# Tuning a minibinder against an SRPBCC domain protein

The target is an SRPBCC domain-containing protein from Microbacteriaceae.

Target sequence: MSIVLATTVDISATPDEVWEVLSDFSAYGEWSNFSRIDGSPELGTTLRMRMPGFWFSSTVTAVDEGRELQWSAKLLSAGLFLGEHSFLLSVTDEGTTRVHNTETFSGALTRPFEGFFAGNHSDGGYAAFNQSLKSRVEARVLQASRAGTAGSRMDSMNRE

Starting binder sequence: NDDDDKERTITVSDKDGDVEMEVTIYTDDDDDDPILIEFLRRVEKAEDDGDYPLLEEIYDAFLYLYYIAGHDNAKDFTLDDFKRYVFDPLRRL

Folding the sequences together gives this model.
Amino acid sequence: MSIVLATTVDISATPDEVWEVLSDFSAYGEWSNFSRIDGSPELGTTLRMRMPGFWFSSTVTAVDEGRELQWSAKLLSAGLFLGEHSFLLSVTDEGTTRVHNTETFSGALTRPFEGFFAGNHSDGGYAAFNQSLKSRVEARVLQASRAGTAGSRMDSMNRE
Amino acid sequence: NDDDDKERTITVSDKDGDVEMEVTIYTDDDDDDPILIEFLRRVEKAEDDGDYPLLEEIYDAFLYLYYIAGHDNAKDFTLDDFKRYVFDPLRRL
């Protein structure tokens, strides 16, 4: 049995601007529902992840700058329990970056937990994560735009 | 007919009715009972042996699952809660 939790968010920024926030694990405690992530966004690296009230270890399983970040965790074995968390970035027709934030659970332990997911009345913090990511990225873009707008105001007076 | 329609999708919406998350459940015909029974034995052995690092790892994994299932009180979920929710159904096998 496997269980897929799929969410999206559209962010008014480039994929590289989203990636700068998404891949900066040391700053996750400033904006995300993770209190802390120790590790680097390099393939095969172990991450130590702090949620409110517990720790979790995962391994970086995909890194494609500006396009894909994935980490996974298992309990004892993949046949017992495997969680795979994926972020895929694409550009929409409106010029925003769409983040597909997906988590897949597999292994024998998914059977006794089926009722948790089938009866779920909230998103398990994925929408909150997505909104916090969006807010963090867009605030950084606005700050950069303010500095550039001061310079661009001079430039646009000259030619655009 | 064998109900092998092995895909069920659940929509989680915000209070305005907008979709926040899709949950898709893929069921298979695999018999997980041997794996789950062996896992129960390993937990019971870890309890008997006082293997607290292993018990903490298991507990943290279940807190994560409980949290993502939308239960805000994940930090209040105990090892006894785990045994009640996970192992009591398995012990009927």

Every structure and outcome here is a computer prediction, with no binding measured.

## 1. p.Glu22Arg, p.Asp31Ala, p.Glu57Gln

The binder's Glu22, in strand 2, pairs backbone to backbone with target Ala6. Its loop residue Asp31 has no steady contact, and Glu57, in helix 2, rests against target Leu75.

This variant is predicted to bind much worse, so the starting design remains the baseline. Arg22 and Gln57 preserve the old contacts, but binder Ile10 and Ile25 lose target Ala118. Three negative charges disappear together, and the local contacts do not identify a cause.

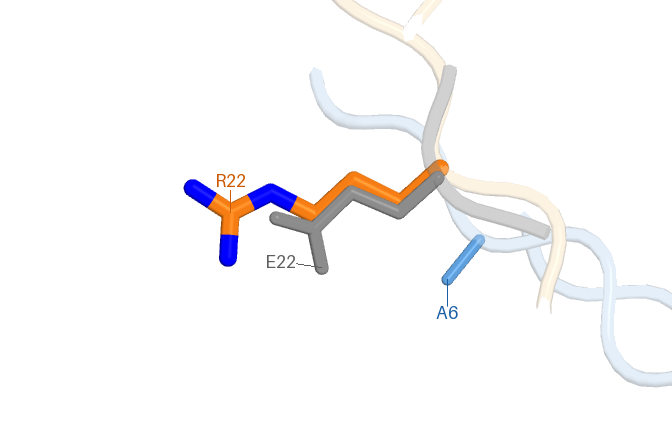
The p.Glu22Arg site beside target Ala6, with the old side chain gray, the new one orange and target residues blue. These views use one predicted model apiece and draw its polar contacts as dashes; the text follows the consensus of the predictions, so the two can differ.

## 2. p.Tyr26Ile, p.Thr27Arg, p.Ala74Asp

Binder Tyr26 pairs with the backbone of target Ser2 and leans on Val4. In the binder's loops, Thr27 grazes target Met1 and Ala74 has no regular partner.

The mutations are expected to enhance affinity, and all three enter the baseline. Ile26 gives up Val4 but keeps the backbone bond, while Asp74 stays free. Arg27 lies against Met1 and forms a salt bridge with target Glu114, a plausible but unisolated source of the gain.

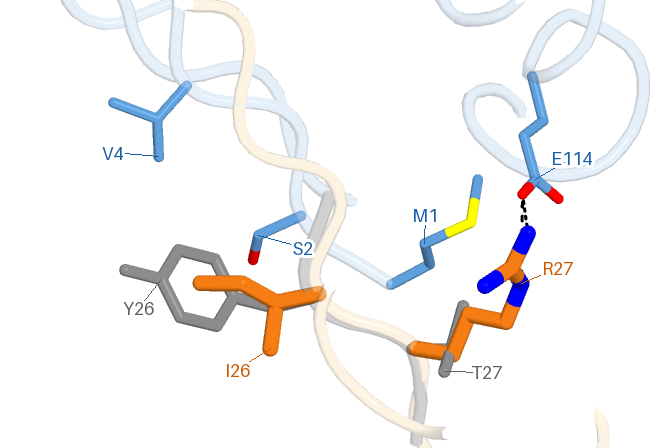
p.Tyr26Ile and p.Thr27Arg with target Met1, Ser2, Val4 and Glu114.

## 3. p.Gly17Tyr, p.Met21Leu

The binder's Gly17 sits in a loop without lasting contacts. Its Met21, in strand 2, touches target Leu5, Thr7, Asp123 and Tyr126.

Predicted binding is essentially unchanged, and the baseline stays. Leu21, similarly hydrophobic, retains those neighbors and adds target Ala6. Tyr17 reaches target Ala127, Ala128 and Gln131, so extra contact need not bring a benefit.

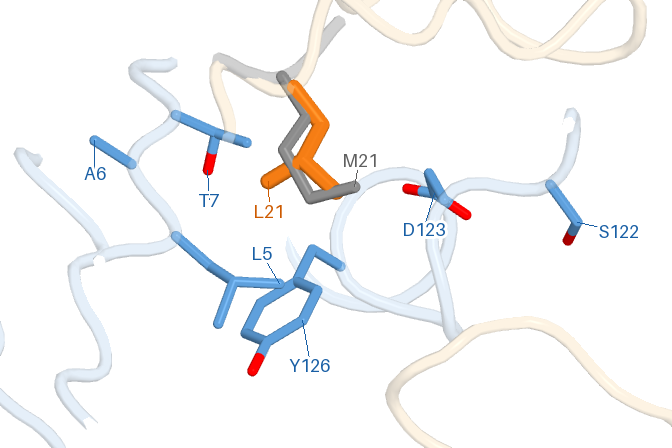
p.Met21Leu among target Leu5, Thr7, Asp123 and Tyr126.

## 4. p.Asp28Asn, p.Asp32Ser

Binder Asp28 hydrogen-bonds from its loop to the backbone of target Met1. Asp32, in helix 1, meets target Ala108 and Arg111.

Affinity is expected to hold steady, and neither mutation is kept. Asn28 maintains the Met1 bond, while Ser32 touches Ala108 and hydrogen-bonds to Arg111. Neutral polar groups apparently suffice here.

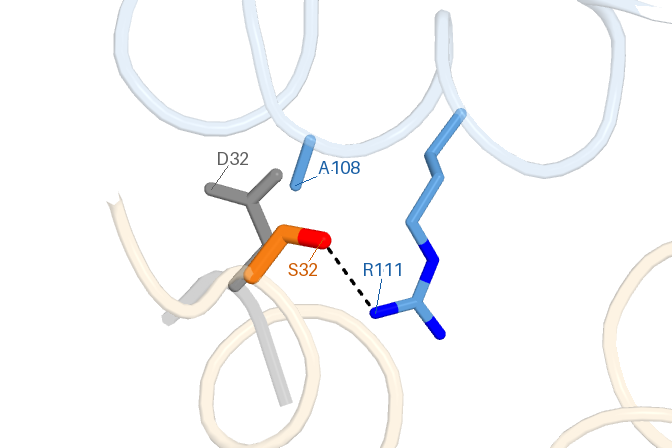
p.Asp32Ser beside target Ala108 and Arg111.

## 5. p.Ile25Gly, p.Phe39Met, p.Asn73Phe

The binder's strand residue Ile25 contacts target Met1, Ile3, Glu114 and Ala118. Phe39, in helix 1, nestles among target leucines 75, 76, 80 and 109, and loop residue Asn73 brushes target Pro52.

This combination is predicted to weaken binding greatly and is discarded. The binder cannot be placed reliably, so its new contacts are unknown. Glycine strips away a side chain and can destabilize a strand, while methionine replaces a rigid ring with a flexible chain. Either could contribute, as could Phe73.

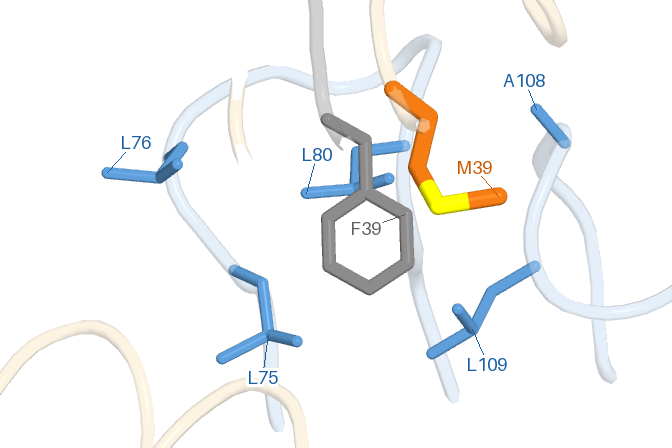
The p.Phe39Met site with target Leu75, Leu76, Leu80 and Leu109.

## 6. p.Asp28Phe, p.Ile68Glu

Binder Asp28 bonds to the target's Met1 backbone, and Ile68, in helix 2, sits against target Phe105, Phe117 and Tyr126.

The pair is expected to reduce affinity, leaving the baseline in place. Phe28 touches Met1 without the hydrogen bond. Glu68 gains a hydrogen bond to Tyr126 but loses Phe117 and approaches target Glu103. Placing an acid among aromatic rings and near another acid is probably costly.

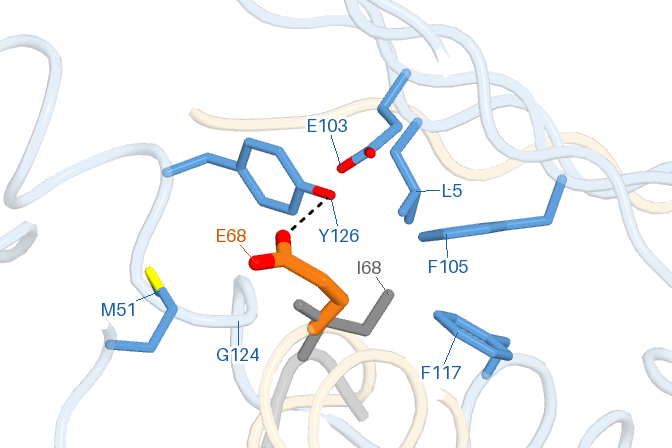
p.Ile68Glu with target Glu103, Phe105, Phe117 and Tyr126.

## 7. p.Thr24Phe, p.Ile35Tyr, p.Ile68Tyr

The binder's Thr24 pairs with the backbone of target Val4. Ile35, in helix 1, touches target Leu80 and Ala108, while Ile68 occupies the aromatic site just described.

A large drop in affinity is predicted, and the variant is dropped. Phe24 keeps its pairing and adds packing on Val4, while Tyr35 trades Ala108 for target Gly79. Tyr68 leaves both target phenylalanines, touching Met51 and Tyr126 and forming a backbone bond with Gly125. The rings may be too bulky for the two isoleucine sites.

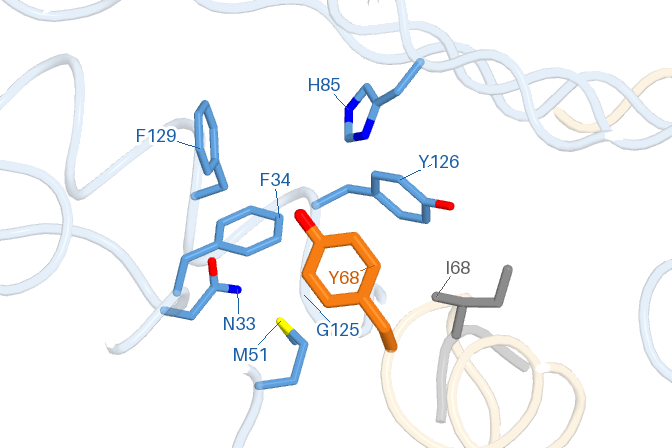
p.Ile68Tyr near target Met51, Gly125 and Tyr126.

## 8. p.Tyr64Phe, p.Pro89Tyr

In binder helix 2, Tyr64 contacts target Phe54, Phe56 and Phe105 and hydrogen-bonds to Glu103. Pro89, in helix 3, has no steady partner.

These mutations are predicted to strengthen binding, and both join the baseline. Phe64 loses Glu103 and Phe56 but sits among target Phe54, Phe81 and Phe105, surroundings that should suit a nonpolar ring. Tyr89 covers target Arg111 and Pro112, and removing proline may steady its helix. Binder Asp28 and Asp32 also gain salt bridges to Arg111, and Asp30 a backbone hydrogen bond. Either mutation could be responsible.

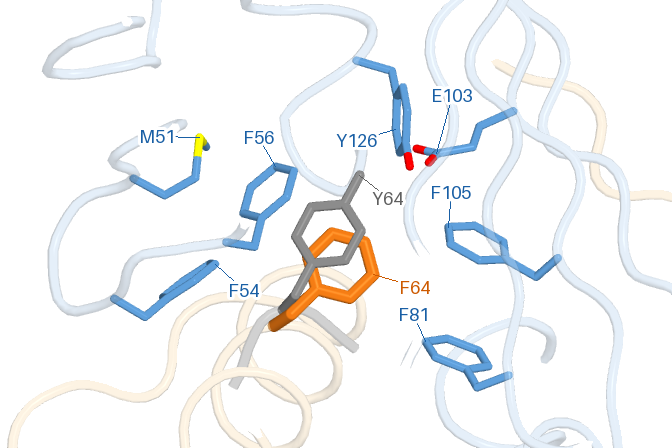
p.Tyr64Phe among target Phe54, Phe81, Glu103 and Phe105.

## 9. p.Asp32Tyr, p.Tyr85Val

Binder Asp32 now touches target Ala108 and forms a salt bridge with Arg111. Tyr85, in helix 3, lies against target Phe113 and Phe116.

The variant is predicted to bind about as well as the baseline and is not adopted. Tyr32 keeps both neighbors and hydrogen-bonds to the target's Met1 backbone, perhaps offsetting the lost salt bridge. Val85 exchanges Phe116 for target Pro112.

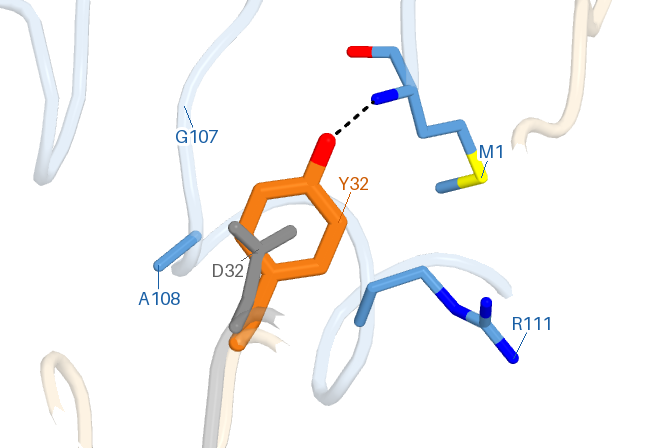
p.Asp32Tyr with target Met1, Ala108 and Arg111.

## 10. p.Glu57Gln, p.Tyr85Val, p.Arg91Glu

The binder's Glu57 touches target Leu75, its Tyr85 meets target Phe113 and Phe116, and its Arg91, in helix 3, makes no lasting contact.

Together the mutations are expected to reduce affinity sharply, so none is retained. The binder shifts, Gln57 loses Leu75, and Glu91 remains free. Val85 makes the contacts tolerated in variant 9. Suspicion falls partly on Gln57, shared with variant 1, though it is never tested alone.

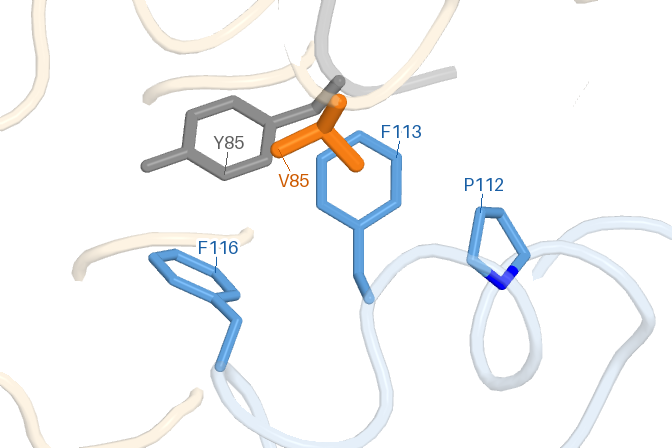
p.Tyr85Val beside target Pro112, Phe113 and Phe116.

## 11. p.Leu54Gln, p.Leu63Phe, p.Tyr67Asn

All three sites lie in binder helix 2. Leu54 skims target Leu76, Leu63 touches target Phe54, and Tyr67 packs against target Met51 and Phe54 while hydrogen-bonding to Asn33.

Binding is predicted to weaken substantially, and the baseline stands. Gln54 has no steady contact, Phe63 keeps Phe54, and Asn67 only grazes target Gly124. Losing the tyrosine's reach, with both its packing and its hydrogen bond, is a likely contributor.

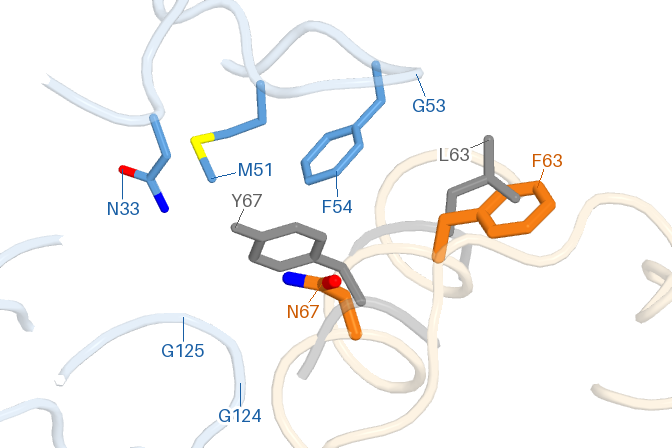
p.Tyr67Asn and p.Leu63Phe with target Asn33, Met51, Phe54 and Gly124.

## 12. p.Ile35Ala, p.Ile68Ala, p.Tyr85Val

Binder Ile35 contacts target Gly79, Leu80 and Ala108. Ile68 meets target Phe117 and Tyr126, and Tyr85 meets target Phe113 and Phe116.

The resulting variant is predicted to bind far worse and is set aside. In a shifted pose, Ala35 scarcely reaches Leu80, Ala68 moves to target Phe56, and Val85 touches target Pro112 and Phe113. Shrinking three side chains at once may leave too little packing to hold the binder in position.

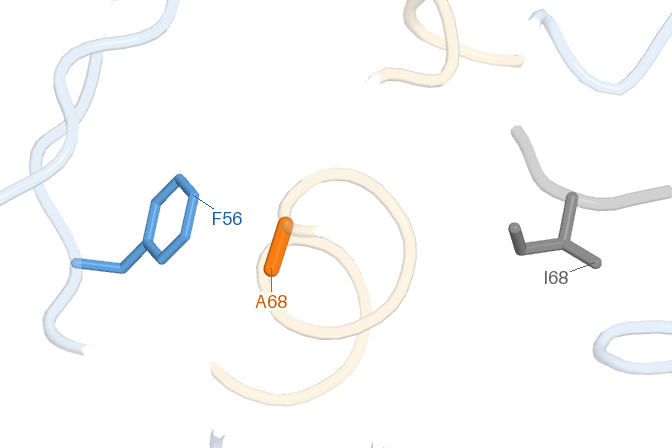
p.Ile68Ala with target Phe56.

## 13. p.Glu22Asn, p.Leu36Ile, p.Gly70Ala

The binder's Glu22 pairs with target Ala6, and Leu36, in helix 1, contacts target Ala108, Leu109 and Pro112. Loop residue Gly70 lightly touches target Asn120 and Ser122.

Lower affinity is expected, so the baseline is unchanged. Asn22 keeps the pairing and Ala70 meets target Phe116, but Ile36 retains only Ala108. Isoleucine branches closer to the backbone than leucine and may fit this surface less well.

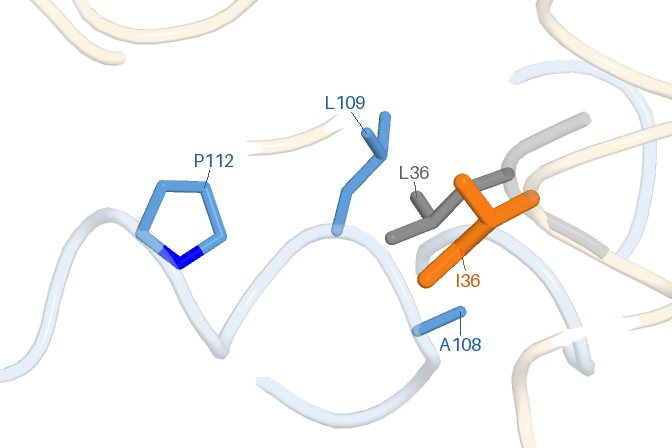
p.Leu36Ile with target Ala108, Leu109 and Pro112.

## 14. p.Ile26Arg, p.Leu63Asp

Binder Ile26 pairs with the backbone of target Ser2, and Leu63 touches target Phe54.

Predicted affinity stays about level, and neither mutation is carried forward. Both contacts survive. Position 26 seems to work through its backbone, and position 63 may be exposed enough to accept a charge.

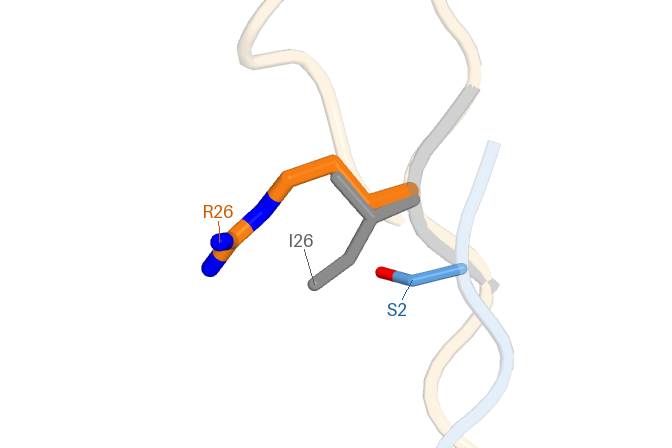
p.Ile26Arg opposite target Ser2.

## 15. p.Ile68Ala, p.Val86Ile

The binder's Ile68 contacts target Phe117 and Tyr126. Val86, in helix 3, only just reaches target Leu109, Pro112 and Phe113.

No clear change in binding is predicted, and the baseline is retained. Ala68 touches target Phe105 and Tyr126, while the longer Ile86 settles against all three of its neighbors, possibly compensating. Since Ala68 and Val85 are each tolerated in another combination, Ala35 becomes the leading suspect in variant 12.

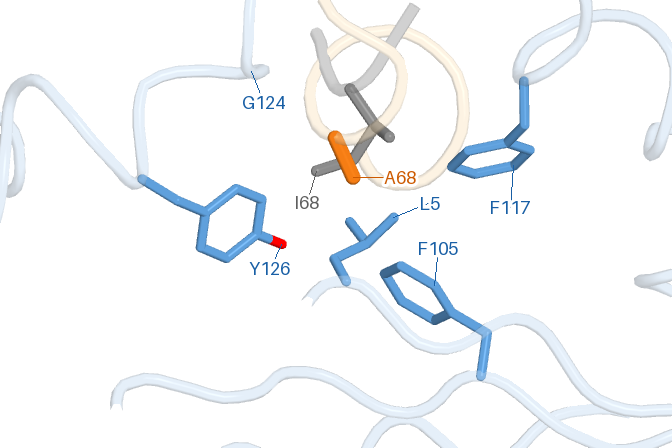
p.Ile68Ala near target Phe105, Phe117 and Tyr126.

## What the predictions favor

The best design is variant 8, carrying p.Tyr26Ile, p.Thr27Arg, p.Tyr64Phe, p.Ala74Asp and p.Pro89Tyr. It is predicted to bind much better than the starting design, with a confidently modelled interface.

Final binder sequence: NDDDDKERTITVSDKDGDVEMEVTIIRDDDDDDPILIEFLRRVEKAEDDGDYPLLEEIYDAFLFLYYIAGHDNDKDFTLDDFKRYVFDYLRRL

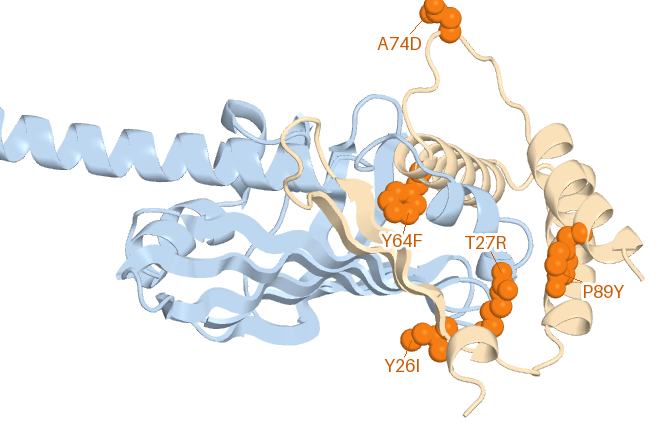
The final complex, with the target pale blue, the binder pale orange and side chains that differ from the start as orange spheres.

The predictions favor a binder strand whose positions 22, 24 and 26 pair with target Ala6, Val4 and Ser2, supported by hydrophobic Ile25. Beside it, binder Arg27 complements target Glu114, while Asp28 and Asp32 engage target Arg111, though positions 26 and 32 accept varied side chains.

The helices supply mostly hydrophobic packing. Binder Ile35, Leu36 and Phe39 cover the target's leucine-rich patch, and Phe64, Leu65 and Ile68 fill its aromatic surface. Binder Tyr67 combines packing with a hydrogen bond to target Asn33, and Tyr89 covers target Arg111 and Pro112.

Because mutations come in groups, the cautions are inferences. The predictions favor keeping binder position 68 nonpolar and modest in size, and avoiding Gly25, Gln57, a short side chain at 67, or reshaping of positions 35, 36 and 39.